# Nanobody substitutions against a DUF4351 domain-containing protein

The site on this target, a DUF4351 domain-containing protein from Castellaniella caeni, poses a mixed chemical problem. Its helices and loops present hydrophobic side chains beside polar backbone groups, and covering the former risks cutting the latter off from water.

Target sequence: MMIAEKPGSWAQHWRQEGQIEGRVEGQADLLLRQIQRCFGPISEEIEQRVRTAKTEQLEIWSLNILDAVTLAGVFQDAMGQ

Starting nanobody (VHH, 126 residues): QVQLVESGGGLVQAGGSLRLSCAVSGRDFNSYVMGWFRQAPGKEREFVAGIGSNLGRTYVADSAKGRFTISRDNAKNSVYLQMDSLKPEDTALYYCAALYAESLGELDIPGDYDYWGQGTQVTVSS

Folding the sequences together gives this model.
């Protein structure tokens, strides 16, 4: 196994991963709050689905919720399919 | 547990207006997405307009866009469909329907709705 020999390179790597994870968690938290505000209490299934989604999916759903009339409308896939 | 009663239908000349009302009895009106559907003789029930539960976002089908406006009054447990610039092809039995907001039901699929009214007839003469 090869690891970075320089302390700064190692620390920079972990900082970047922490920033990415925090941003994704923030996106998920905001979307869940918006879903609850728009559609009411959130099931465990919906919470799990949102919290395990990748940032690309969260971005799509976060745009969808701006126009969604129903909860189903939030989760429609708009990736050009 | 939820009952819906439509009213306001009638006979109107082309170009005229009608306002349909849907009185919703029972609990938790605020927890329902509300939709208007219509059915002409020999045709399938078709989506007309829908309105969300909390923020009240609306969507109107292309055939009625710019002519029909859906609204709701949560204090009165009522939903309204303002129909302007009516055409003979708008002649149909109009239904109010309720879809539980926490479900994954789709706005324009009749089978996903939990409760239905009996309908009010709208007839538009030429």
């Amino acid at each position: 196994m090869m690891i970075a020999e320089k302390p700064g390179s190692w620390a920079q790597h972990w900082r970047q991963e922490g920033q990415i994870e925090g941003r994704v968690e923030g996106q998920a938290d905001l979307l869940l709050r918006q879903i609850q505000r728009c559609f009411g209490p959130i099931s465990e299934e919906i919470e799990q689905r949102v919290r395990t989604a990748k940032t690309e999916q969260l971005e799509i759903w976060s745009l969808n919720i701006l126009d969604a009339v129903t909860l189903a409308g939030v989760f429609q896939d708009a990736m050009g399919q | 547990q939820v009952q819906l009663v439509e009213s306001g239908g009638g006979l109107v000349q082309a170009g005229g207006s009608l306002r349909l009302s849907c009185a919703v009895s029972g609990r938790d009106f605020n927890s329902y997405v509300m939709g208007w559907f219509r059915q002409a003789p020999g045709k399938e029930r078709e989506f007309v307009a829908g309105i969300g539960s909390n923020l009240g976002r609306t969507y109107v089908a292309d055939s009625a866009k710019g002519r029909f406006t859906i609204s709701r009054d949560n204090a009165k447990n009522s939903v309204y469909l303002q129909m302007d610039s009516l055409k003979p092809e708008d002649t149909a039995l109009y239904y109010c329907a309720a879809l539980y907001a926490e479900s994954l039901g789709e706005l324009d699929i009749p089978g996903d709705y939990d409760y239905w009214g009996q309908g009010t007839q709208v007839t538009v003469s030429s």

Every structure and effect described here is computed rather than measured. Numbering is sequential along each chain and follows no antibody scheme.

At the start, the binder's CDR2 meets target R37, C38 and I65 to A68, while V33 in CDR1 rests on target T70. CDR3 covers target F39 to P41, I46, V69 to L71 and F75. Each step is made on, and compared with, the best design so far, called the baseline. All substitutions are in the binder.

Step 1. E102→F, in CDR3, is predicted to destabilize the complex. The glutamate lies against target G40 and P41, whereas the variant cannot be placed reliably. An aromatic ring may be a poor match for this loop's exposed backbone. The baseline stays.

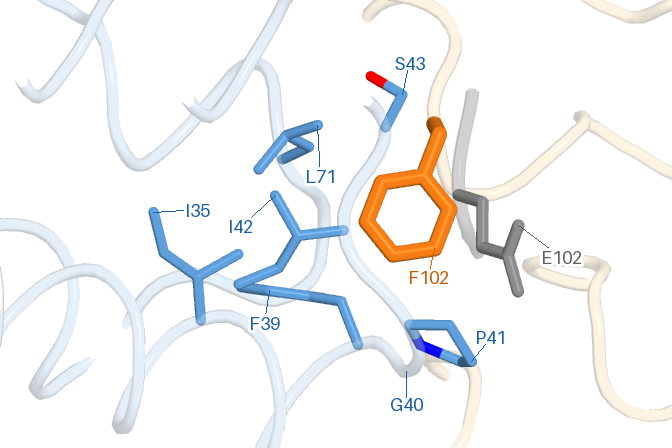
E102→F, with the old side chain in gray, the new one in orange and target residues, including G40, P41 and S43, in blue. Throughout, dashed lines are the polar contacts of just the one model drawn; the text goes by what most predictions agree on, which may be fewer bonds.

Step 2. L55→M in CDR2 with A101→S in CDR3 gives a better predicted binder. Methionine keeps the leucine's contact with target C38, and serine replaces the alanine's packing against target F39 with a hydrogen bond to its backbone. Either the flexible thioether or the new hydroxyl could help, but their effects are not separated. Both enter the baseline.

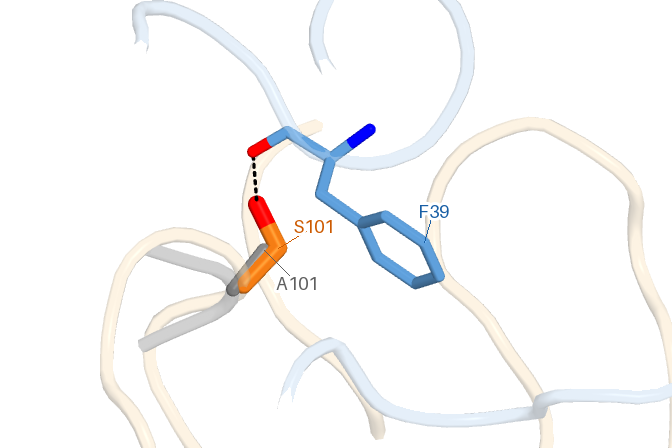
A101→S beside target F39.

Step 3. The G52→Y variant is expected to be far less able to bind the target. This CDR2 glycine only grazes target V69, and with tyrosine no dependable binding arrangement emerges. A broad, rigid ring is probably hard to accommodate here. Glycine stays.

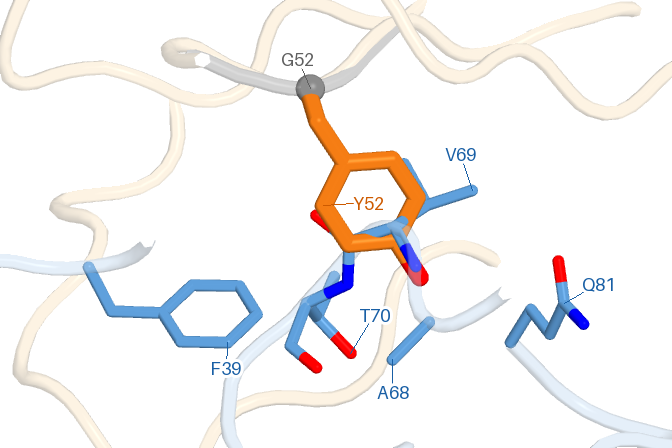
G52→Y laid onto the baseline pose, near target F39, V69 and T70.

Step 4. G52→R with S103→T, in CDR3, leaves the modelled complex about as stable as before. Arginine reaches target C38, F39 and V69 and hydrogen-bonds to the backbone of target I65 and A68. Threonine, like serine, just brushes target L71. Binder V33 gains contact with target V69, but binder R57 loses its bond to target I65, so the new arginine may partly displace an existing interaction. Neither substitution is kept.

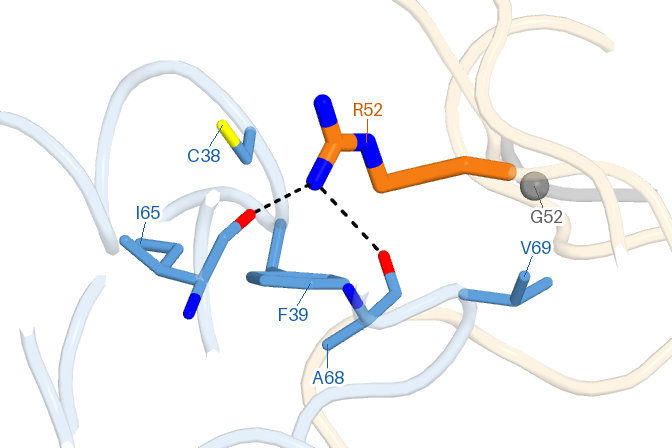
G52→R among target C38, F39, I65, A68 and V69.

Step 5. S103→F with L104→Y, both in CDR3, makes a much worse predicted binder. S103 hardly meets target L71, but L104 sits against the hydrophobic patch of target I46, L71 and F75. The variant has no trustworthy placement. Two added rings may crowd the patch, though either could be responsible, and both are dropped.

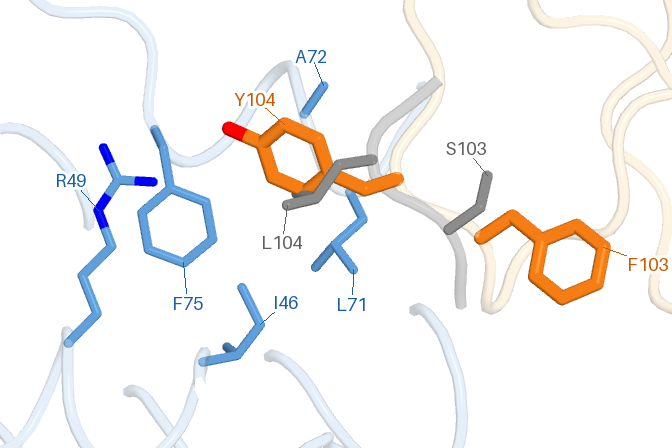
S103→F and L104→Y with target I46, L71 and F75.

Step 6. The L107→P variant is computed to be much less able to bind. In the baseline this CDR3 leucine contacts target V69, T70 and Q81; with proline, the binder's position is uncertain. Proline has less reach and restricts the backbone, and either could disturb the packing. Leucine is retained.

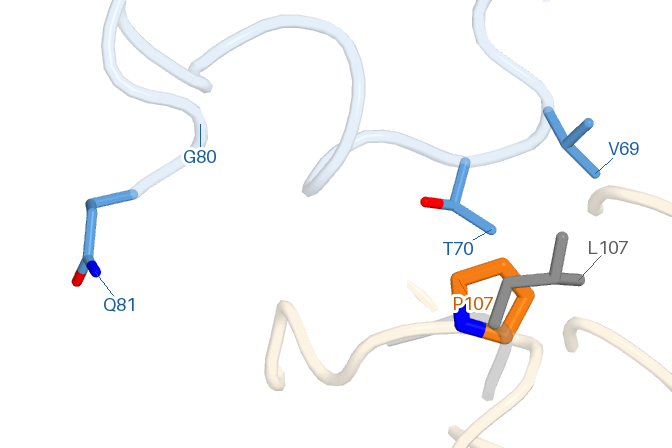
L107→P near target V69, T70 and Q81.

Step 7. V33→D, in CDR1, is predicted to stabilize the complex. Aspartate rests on target T70 as valine does. Elsewhere, binder M55 gains a backbone-to-backbone hydrogen bond with target C38, and binder Y59 comes against target V69. The benefit may therefore be indirect, through a better seating of CDR2. D33 joins the baseline.

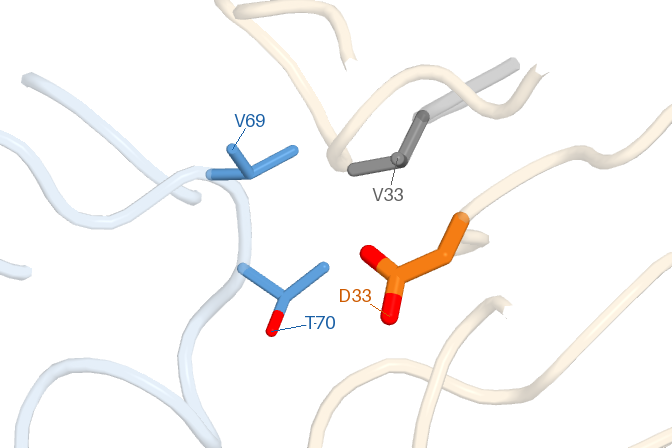
V33→D beside target V69 and T70.

Step 8. T58→Y in CDR2 with G105→R in CDR3 yields a far worse binder in the prediction. The original residues only skim target V69 and A72, respectively, and the variant finds no convincing pose. Such light contacts do not explain the loss, although added bulk or an altered loop shape might. Neither is carried forward.

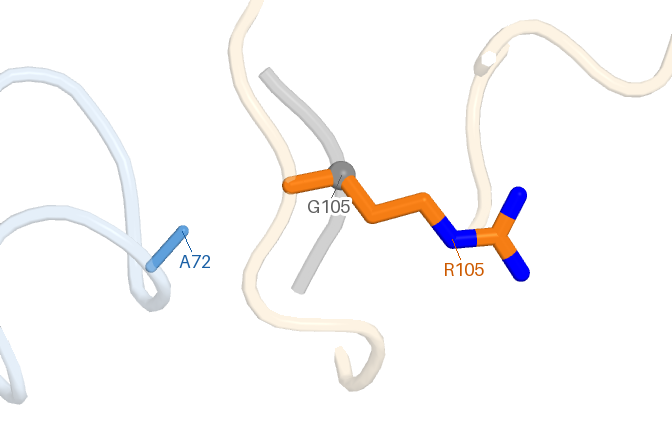
G105→R laid onto the baseline pose, beside target A72.

Step 9. The S101→V variant is expected to bind far less well. In the current baseline, this CDR3 serine no longer bonds to target F39 and only grazes target L71. The valine variant cannot be positioned with confidence. Since alanine and serine both allow a modelled complex, the position may need a small, unbranched residue. Serine stays.

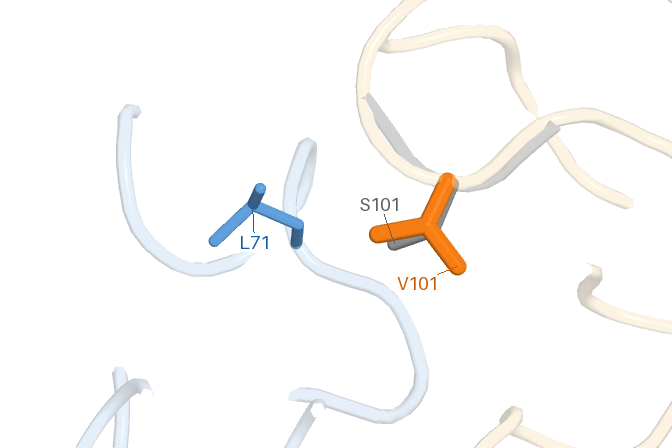
S101→V next to target L71.

Step 10. G52→I is predicted to destabilize the complex greatly. Glycine makes marginal contact with target V69 and T70, and isoleucine leaves the pose unresolved. Size alone seems an unlikely cause, given the arginine in step 4. Branched or ring-shaped side chains may clash where a slender, flexible one can thread through. The baseline is unchanged.

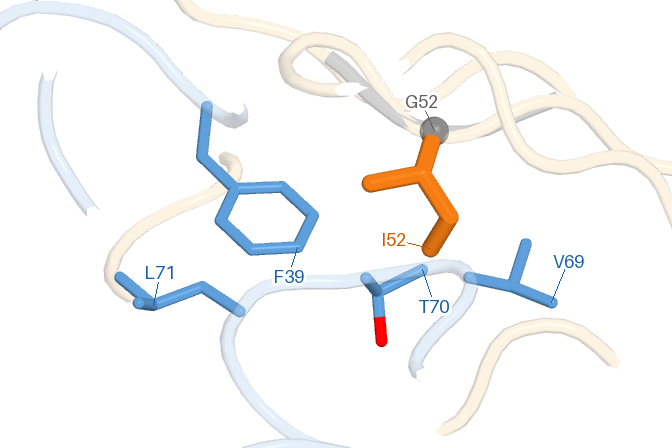
G52→I overlaid on the baseline pose, with target F39, V69 and T70.

Step 11. Y59→F, in CDR2, brings essentially no change in predicted binding. Both rings lie against target V69, which suggests that the tyrosine hydroxyl adds little to this nonpolar contact. The baseline keeps tyrosine.

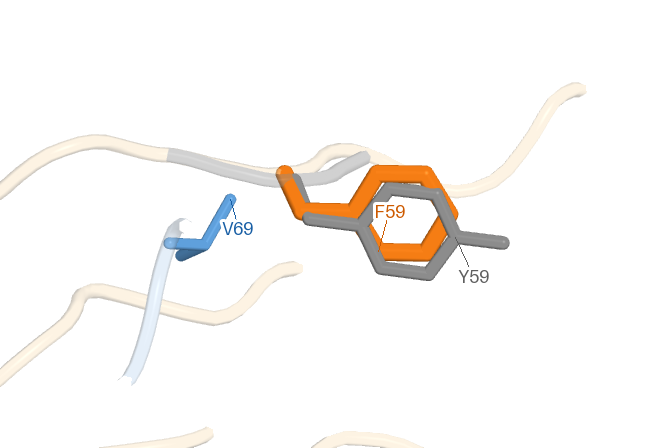
Y59→F beside target V69.

Step 12. The E102→R variant is predicted to be far less able to bind. The glutamate now lies along target I42, S43 and I46 and hydrogen-bonds to both the backbone and the side chain of S43. Arginine gives no reliable pose, plausibly because its side chain donates hydrogen bonds where the carboxylate accepts them. Glutamate stays.

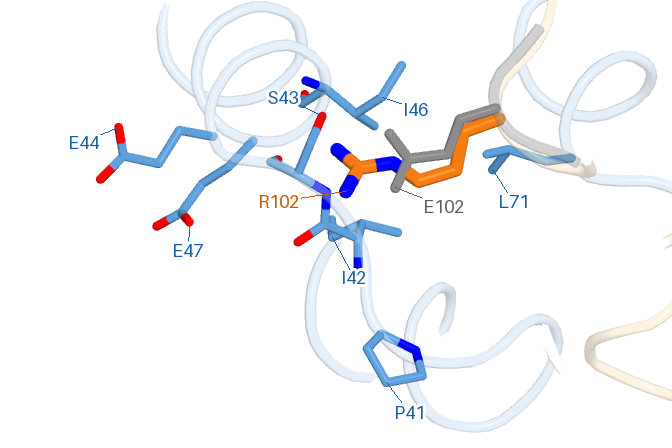
E102→R laid onto the baseline pose, near target I42, S43 and I46.

Step 13. S53→D in CDR2 with L104→A in CDR3 strongly destabilizes the modelled complex. Serine bonds to the backbone of target F39, and leucine covers target L71, A72 and F75. The variant's contacts cannot be assigned. Aspartate lacks a hydroxyl donor and alanine gives up hydrophobic surface, so either could account for the loss. Both are discarded.

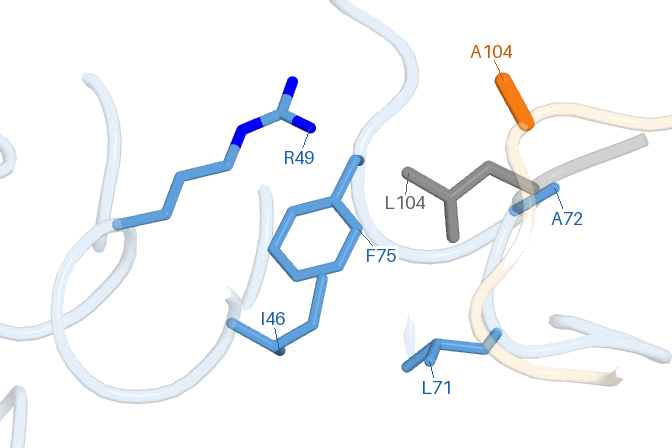
L104→A overlaid on the baseline pose, with target L71, A72 and F75.

Step 14. L107→T makes a much worse predicted binder. Leucine leans on target V69 and T70, while the threonine variant has no dependable placement. Together with the proline result, this suggests that the contact needs leucine's length and nonpolar surface. The baseline stands.

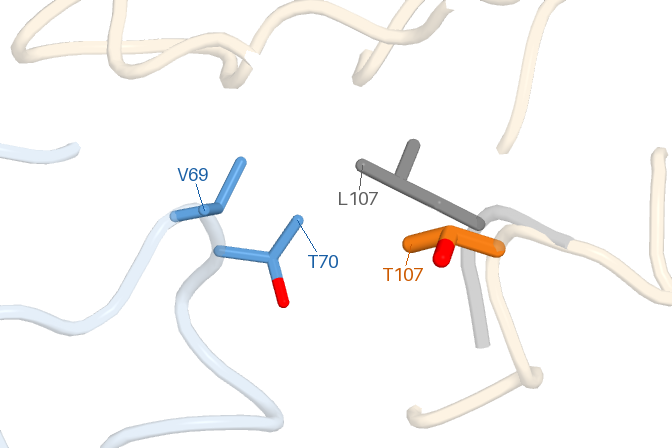
L107→T laid onto the baseline pose, beside target V69 and T70.

Step 15. The S53→T variant is expected to be better able to bind the target. Threonine preserves the serine's hydrogen bond to the backbone of target F39, and neighboring binder N54 gains packing against target C38. The extra methyl group may steady CDR2 while leaving the hydroxyl available. T53 enters the baseline.

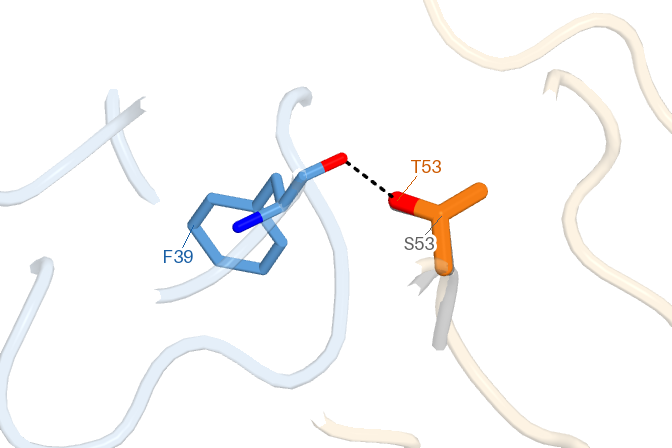
S53→T next to target F39.

Step 16. R57→W, in CDR2, is predicted to destabilize the complex severely. Arginine hydrogen-bonds to the backbone of target I65 and A68 and lies against target V69; with tryptophan, no clear pose emerges. Backbone carbonyls near a helix end suit arginine's positive charge and multiple donors, which an indole probably cannot replace. Arginine stays.

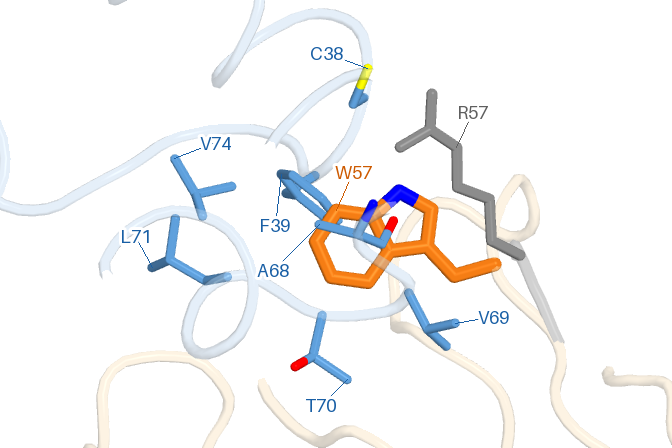
R57→W overlaid on the baseline pose, near target C38, A68 and V69.

Step 17. R57→E with E106→Q, in CDR3, gives a far worse binder by prediction. R57 holds the target backbone at I65 and A68, whereas E106 scarcely reaches target Q76. The variant's placement is uncertain. Facing carbonyls with a carboxylate is a plausible cause, consistent with step 16, but a contribution from E106→Q cannot be excluded. Neither is kept.

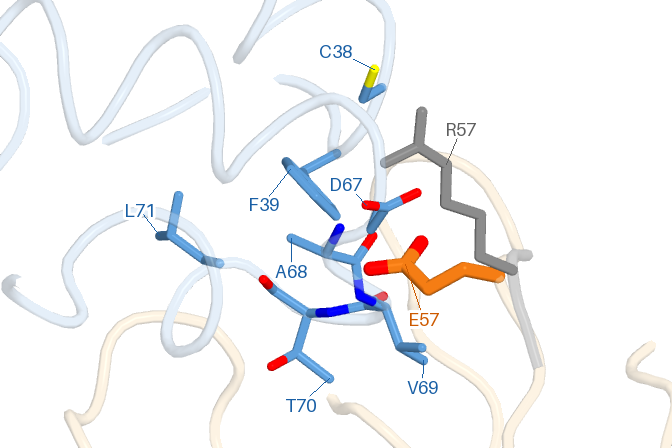
R57→E laid onto the baseline pose, with target D67, A68 and V69.

Step 18. The E102→V variant is computed to bind much less well. Glutamate bonds to the backbone and side chain of target S43 and rests against target I46, while valine yields no credible pose. A short hydrocarbon cannot accept those bonds, and all three replacements tried here point to a need for the carboxylate. The baseline is retained.

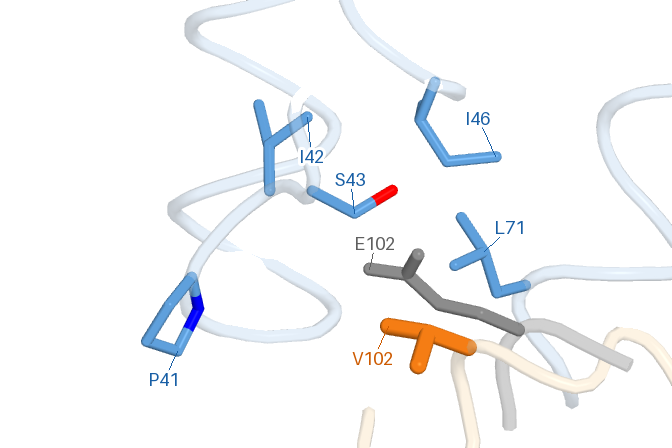
E102→V near target P41, S43 and I46.

The best design overall carries V33→D, S53→T, L55→M and A101→S. It is predicted to bind far better than the starting nanobody, with moderate confidence in its modelled interface.

Final sequence: QVQLVESGGGLVQAGGSLRLSCAVSGRDFNSYDMGWFRQAPGKEREFVAGIGTNMGRTYVADSAKGRFTISRDNAKNSVYLQMDSLKPEDTALYYCAALYSESLGELDIPGDYDYWGQGTQVTVSS

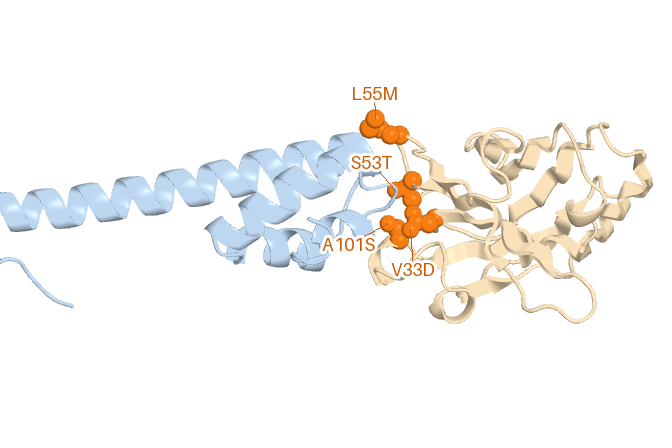
The whole final complex, with the target in pale blue, the binder in pale orange and the side chains that differ from the start as orange spheres.

Against this target, the predictions favor a binder that pairs with exposed backbone. That means a hydroxyl at binder position 53 for target F39, preferably from threonine, arginine at 57 for target I65 and A68, and glutamate at 102 for target S43. Binder N54 also bonds to the backbone of target R37, though it is never varied.

For the nonpolar surface, they favor leucine at binder position 104 over target L71, A72 and F75, and leucine at 107 over target V69 and T70. The evidence for 104 comes only from paired substitutions. Either tyrosine or phenylalanine serves at binder position 59, aspartate is preferred to valine at 33, and M55 and S101 are favored as a pair.

The predictions argue against replacing the binder's charged residues at 57 and 102, shortening the leucine at 107, or putting valine at 101 or tyrosine or isoleucine at 52. Positions that hardly touch the target are not necessarily free space: the substitutions favored here change side-chain size only modestly and keep their target partners when introduced.